Q: The target is a bacterial BFN domain-containing protein.

Target sequence: MQVDSIRVHMPSGQHVVILKEKETDRYLPIWIGIYEANAIALKITGITPERPITHDLVANILQSAEMRLKKIQVTSLTNEVFFARLFLAVNGKEVEIDSRPSDAIALAVRMTCPILVSQDVLDKAGVFPEKEEEEDDKLSIFKELINSMDLPDLEGPPPEKS

Starting minibinder: SAFRRFLREIMRMFMDVLRNRPPEDKIEELRRRFQRLLRRYQRMLSQEQILIGLMILMDMEKYVRRRYLGQ

Computed backbone of the complex, before any changes:
């Protein structure tokens, strides 16, 4: 799995990280917090904050302590709560740590390790888009901005529902 | 508002990069210019507003890859 995108679900105002299976068109949407969404987005875009954010600090601590993040796995979905685990190599031993998927993904993108999802979670919550109309609709704000490139006079357009 | 100015500057940089940078340089130039804009505005923006800016940047990169890099 790899990070495909981060979206805001406008009806709820909640943030979603969308994971994509590498060899299929299957996606896994995971609800996450604003700070974790920012942490993931910053790393994916290569934007470096002036000061290390919490997930930068955690990655630095692991590296300084000579702990290697081998992989992360989204392990289960129970009562609409997603669970994940970090798999660390520490002094030649494997250590497993419970984690929110949002934090695990934020560390995985920083430390460049595989993002795994159990088959059970994919069966319960994985989606195959039959049409990508909602993704196209969400990109429509961006398309409108592109079409206005000649004379952009933006007076703070509201976020469009798409 | 600071957020409105931030969005306006993001759009201005996007158009300038599209017009004036070679296809192979557009992504790196967008990221570099966004980095400078964010450093200037971050103290005046909420976390939600920063995330919206980052989401716009990700969509701009997708547009450039699709339109100019055959991806």
């Amino acid at each position: 799995m790899q990070v495909d995108s981060i979206r805001v679900h406008m009806p709820s105002g909640q943030h979603v990280v969308i994971l994509k299976e590498k060899e299929t068109d299957r996606y896994l949407p995971i609800w996450i917090g604003i700070y974790e969404a920012n942490a993931i987005a910053l790393k994916i875009t290569g934007i470096t904050p002036e000061r290390p954010i919490t997930h930068d600090l955690v990655a630095n601590i692991l590296q300084s302590a000579e702990m290697r993040l081998k992989k992360i796995q989204v392990t289960s979905l129970t009562n609409e709560v997603f669970f994940a685990r970090l798999f660390l190599a520490v002094n030649g031993k494997e250590v497993e740590i419970d984690s929110r998927p949002s934090d695990a993904i934020a560390l995985a993108v920083r430390m460049t390790c595989p993002i795994l999802v159990s088959q059970d979670v994919l069966d319960k919550a994985g989606v195959f888009p039959e049409k990508e109309e909602e993704e196209d609709d969400k990109l429509s704000i961006f398309k409108e901005l592109i079409n206005s490139m000649d004379l952009p006079d933006l007076e703070g357009p509201p976020p469009e529902k798409s | 508002s600071a957020f409105r100015r931030f969005l306006r500057e993001i759009m201005r940089m996007f158009m300038d990069v599209l017009r004036n940078r070679p296809p192979e340089d557009k992504i790196e130039e967008l990221r570099r210019r966004f980095q400078r804009l964010l450093r200037r505005y971050q103290r005046m923006l909420s976390q939600e507003q920063i995330l919206i800016g980052l989401m716009i940047l990700m969509d701009m990169e997708k547009y450039v890859r699709r339109r100019y890099l055959g991806q």

A: Every structure and outcome discussed here is computed, not measured.

Q: What happens to predicted binding when the binder carries L38M?

A: It improves, and this design becomes the parent. On helix 2, leucine only grazes target L42 and I47, whereas the longer, flexible methionine settles against I47. The pose also shifts, and binder Q35 and R39 gain hydrogen bonds to target T48, so the benefit may extend beyond that packing.

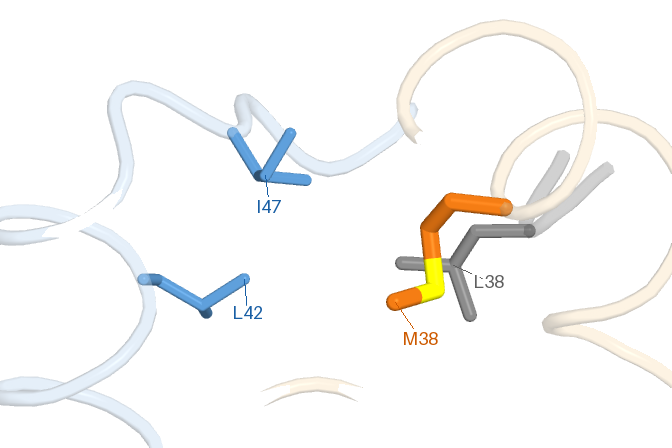
L38M beside target L42 and I47, with the old side chain gray, the new one orange and target residues blue. The close-ups each come from a single predicted structure, whose polar contacts are dashed; the text counts only contacts that most of the models share.

Q: What verdict would you give F34Y?

A: Neutral; predicted binding is flat, and the parent stays. Either ring on helix 2 rests against target I47, and tyrosine's hydroxyl finds no hydrogen-bond partner on the target.

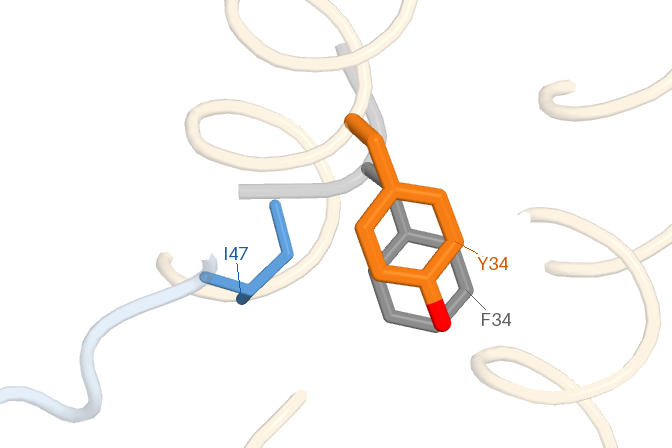
F34Y beside target I47.

Q: Does L7M leave binding unchanged?

A: Yes, the prediction is about the same, so leucine stays. This helix 1 residue only brushes target M149, and methionine makes no lasting contact, so little seems to be at stake.

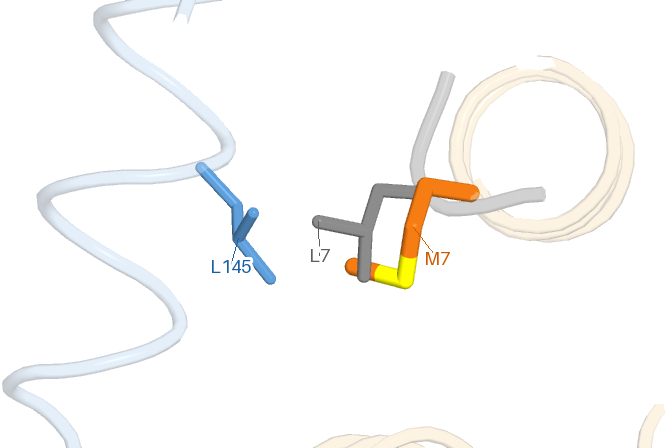
L7M with target L145.

Q: In the model, does Q35L tighten or loosen the complex?

A: It loosens the modelled complex greatly and is dropped. Glutamine on helix 2 lies against target I47 and T48 and hydrogen-bonds to T48, including its backbone. Leucine keeps only the I47 contact, and binder R39 also loses its bond to T48. This target loop appears to need a polar partner as well as hydrophobic cover.

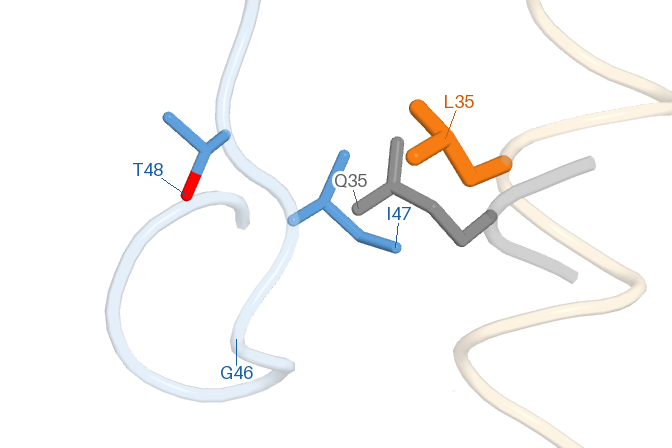
Q35L beside target G46, I47 and T48.

Q: Could R31F, L57Q and R66N together give a tighter hold?

A: No, the predicted hold is far looser, and none is kept. In the parent, R31 on helix 2 hydrogen-bonds to the backbone of target I44 and T45. On helix 3, L57 covers target T45 and I47, while R66 skims target E135. The new design cannot be placed reliably, so its contacts are unknown, and no single edit can be blamed.

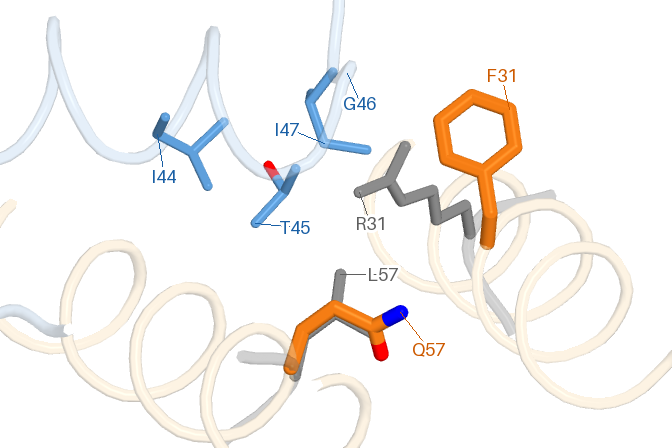
R31F and L57Q with target I44, T45, G46 and I47.

Q: What happens with L54V?

A: Predicted binding deteriorates sharply, so leucine stays. From the middle of helix 3 it meets target A41, L42 and I47. Valine keeps the first two but touches target T45 in place of I47. It is probably too short to fill this hydrophobic patch, and its branching near the backbone suits a helix less well.

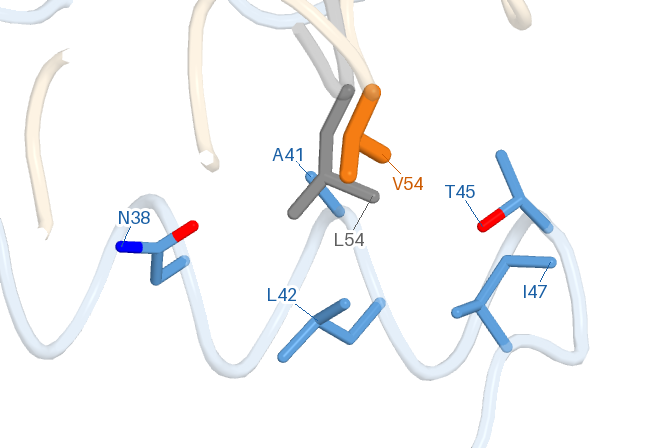
L54V among target N38, A41, L42, T45 and I47.

Q: How would you judge L57H?

A: Very unfavourable; predicted binding falls a long way, and the parent stands. Leucine lies across target T45 and I47, while the more polar histidine meets only T45. The pose shifts, and binder R31 loses its grip on target I44 and T45. A nonpolar side chain here may both cover I47 and keep neighbouring contacts aligned.

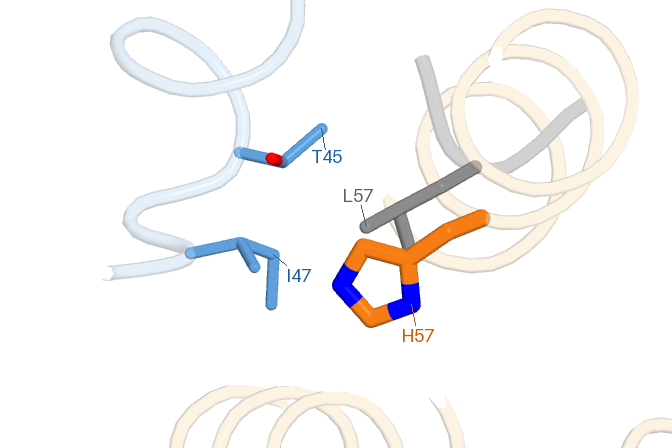
L57H beside target T45 and I47.

Q: Does I50N leave binding where it is?

A: No, predicted binding goes down, and the edit is discarded. Isoleucine on helix 3 hardly reaches target N38, and asparagine has no stable target contact, which explains little. The effect may be indirect, since binder F14 parts from target F142 and binder M38 from target I47.

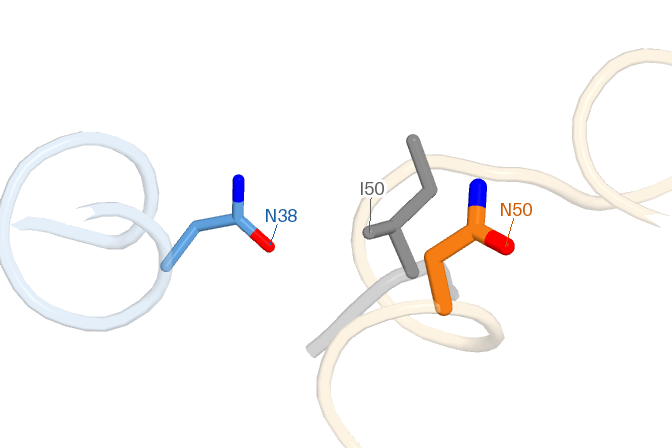
I50N near target N38.

Q: Does R31N tighten or loosen the complex?

A: It loosens the modelled complex, so arginine is retained. Arginine lies along target T45 and donates hydrogen bonds to the backbone of I44 and T45, at the end of a target helix. Asparagine only grazes target T45 and I47. Although polar, it is presumably too short to make those bonds.

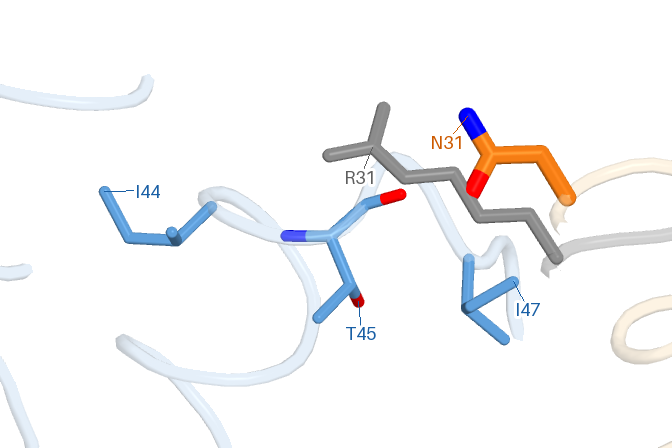
R31N with target I44, T45 and I47.

Q: Could R12Q give the binder a tighter hold?

A: No, the expected hold stays similar, and the parent is unchanged. Neither residue at this helix 1 position engages the target steadily, which probably explains why the charge is dispensable.

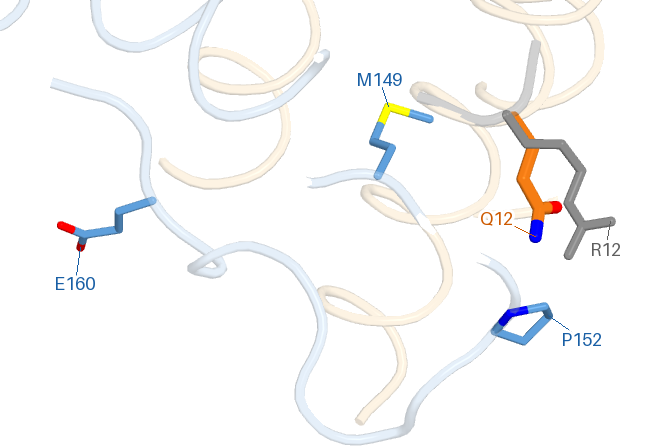
R12Q with target M149, P152 and E160.

Q: What happens when the binder carries E48K?

A: Binding is predicted to deteriorate, so glutamate stays. Near the start of helix 3, it hydrogen-bonds to target H15, whereas lysine leans on target I34 instead. Lysine's charged amine cannot accept a hydrogen bond from histidine, a likely reason for the loss.

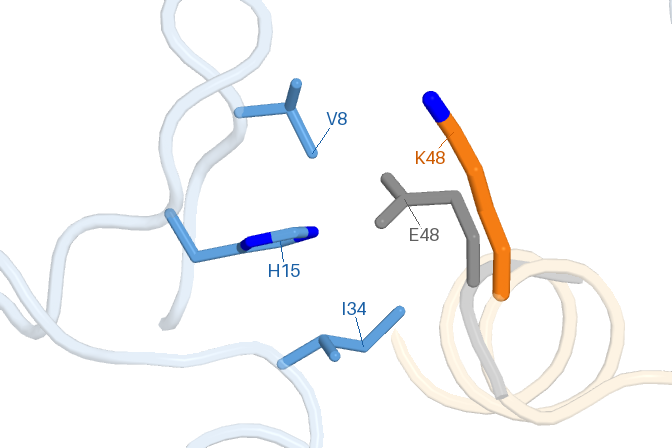
E48K near target V8, H15 and I34.

Q: What is your verdict on D25N, M55I and M58Q together?

A: Favourable; predicted binding goes up, and all three join L38M in the new parent. On helix 3, M55 touches only target V8, while isoleucine spreads over I6, R7 and V8 of that strand. Binder M58 rests on target T45, while glutamine meets target S5 and hydrogen-bonds to the I6 backbone. Position 25 on helix 2 has no steady target contact in either form. Fuller engagement of the strand is a plausible explanation, but the credit cannot be divided among the edits.

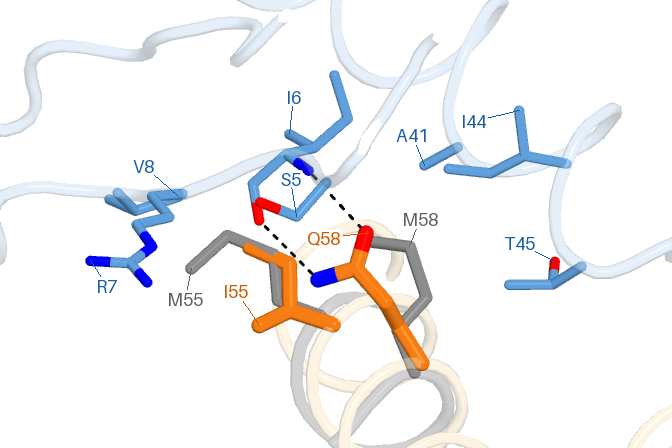
M55I and M58Q with target S5, I6, R7, V8 and T45.

Q: Does I52Q leave binding unchanged?

A: Yes, it is essentially unchanged in the prediction, and the edit is not kept. Isoleucine on helix 3 makes no persistent target contact, and glutamine merely brushes target V8, apparently too lightly to matter.

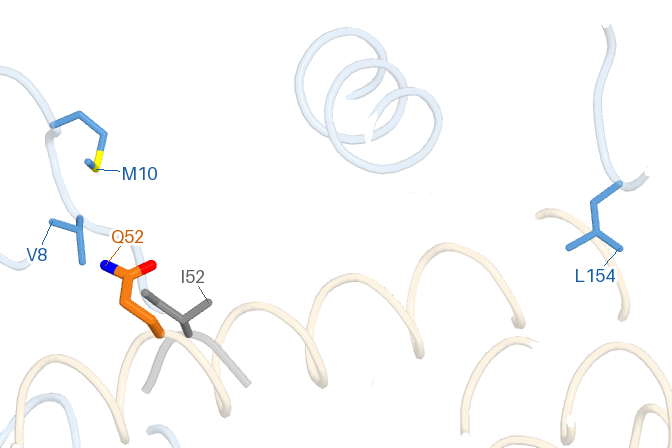
I52Q with target V8, M10 and L154.

Q: Do L7Y, F14D and E48K together tighten or loosen the complex?

A: They loosen the modelled complex severely, and the parent stands. The pose shifts, tyrosine loses leucine's faint touch on target M149, and lysine again forfeits the bond to target H15. On helix 1, F14 rests against target F142, a contact that the small, charged aspartate does not replace. E48K is unfavourable alone in the earlier parent, and losing aromatic packing may add to that, but each edit's share is unknown.

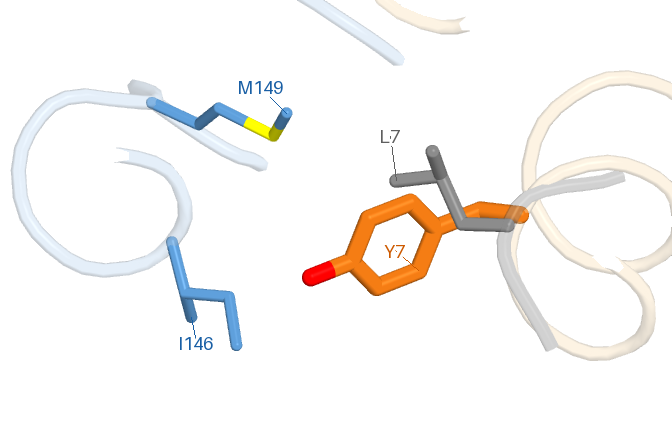
L7Y with target I146 and M149.

Q: Could L7A strengthen the hold?

A: No, the predicted hold stays similar, and leucine remains. Alanine gives up the glancing contact with target M149, and the pose moves without evident cost. As with methionine, this suggests that the position contributes little.

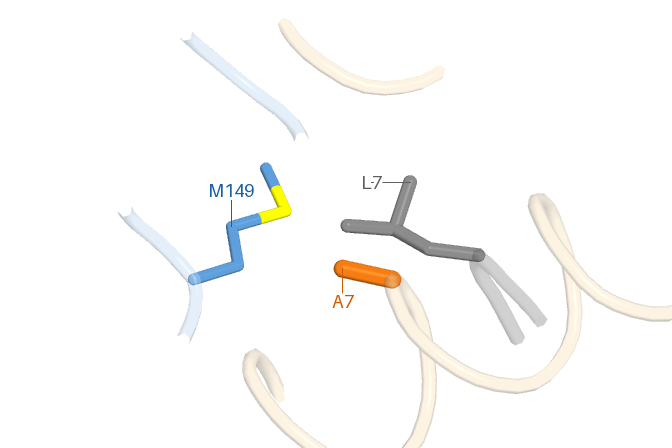
L7A near target M149.

Q: What happens to binding with E61Q?

A: It is predicted to improve, and this design becomes the parent. Glutamate on helix 3 scarcely meets target T45, whereas glutamine nestles against it and hydrogen-bonds to its backbone. An amide can donate to a backbone carbonyl where a carboxylate cannot, which may explain the gain. The pose also shifts: binder R31 trades its bonds to target I44 and T45 for contact with G46, and binder R8 and M15 reach target L151 and L154, respectively.

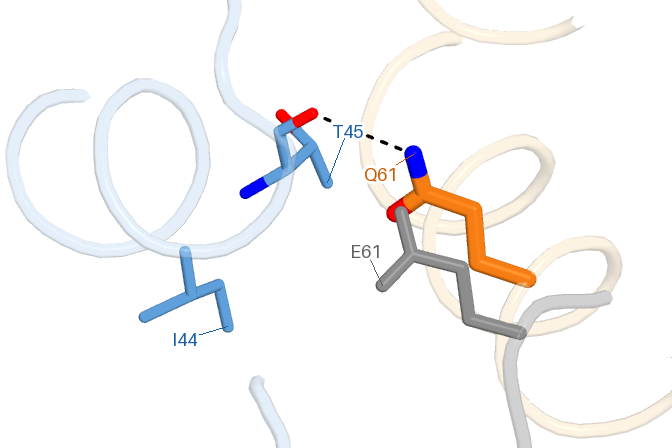
E61Q beside target I44 and T45.

Q: What verdict would you give E48L?

A: Strongly unfavourable; predicted binding drops steeply, and glutamate stays. In the parent it hydrogen-bonds to target H15 and lies against H15 and I34. Leucine's side chain cannot form that bond, which fits the lysine result, but this design has no dependable placement, so the explanation is tentative.

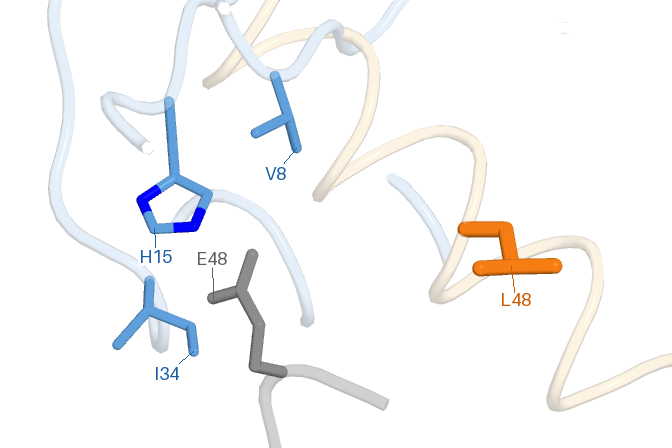
E48L laid onto the parent's pose, with target V8, H15 and I34.

Q: Which design is best overall?

A: The one carrying D25N, L38M, M55I, M58Q and E61Q. It is predicted to bind far better than the starting binder, with a confidently modelled interface.

Its sequence: SAFRRFLREIMRMFMDVLRNRPPENKIEELRRRFQRLMRRYQRMLSQEQILIGLIILQDMQKYVRRRYLGQ

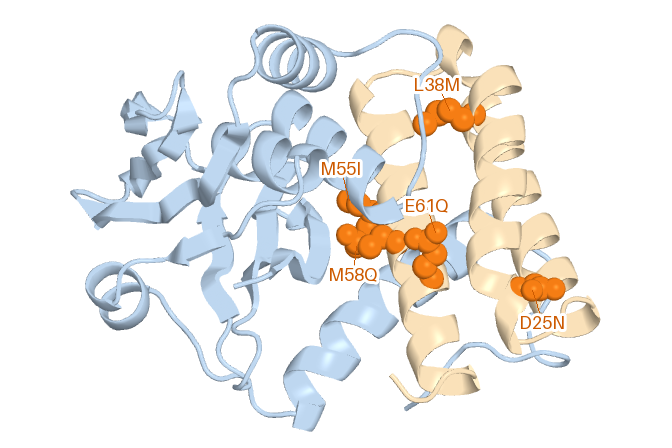
The final complex, with the target pale blue, the binder pale orange and side chains that differ from the start as orange spheres.

Q: What does this target want from a binder?

A: The predictions favor hydrophobic cover over target A41, L42, T45 and I47, supplied by binder L54 and L57, with an aromatic ring at 34. Methionine is preferred to leucine at binder position 38, although its contact with target I47 does not persist in the final design. A second nonpolar patch, around target F142, takes binder M11, F14, I56 and M60, none of them tested alone.

Around these patches, they favor polar side chains with suitable reach and hydrogen-bonding groups: binder Q35 for target T48, binder E48 for target H15, and binder Q61 for the backbone of target T45. Arginine does better than asparagine at binder position 31. Binder I55 and Q58 suit the target strand from S5 to V8, though their support comes only as a group with D25N.

The predictions argue against shortening binder L54, putting polar residues at 50 or 57, or removing the hydrogen-bonding partners at 35 and 48. The single edits at binder positions 7, 12 and 52 make little computed difference, but I50N cautions against assuming that a residue with little target contact is free to change.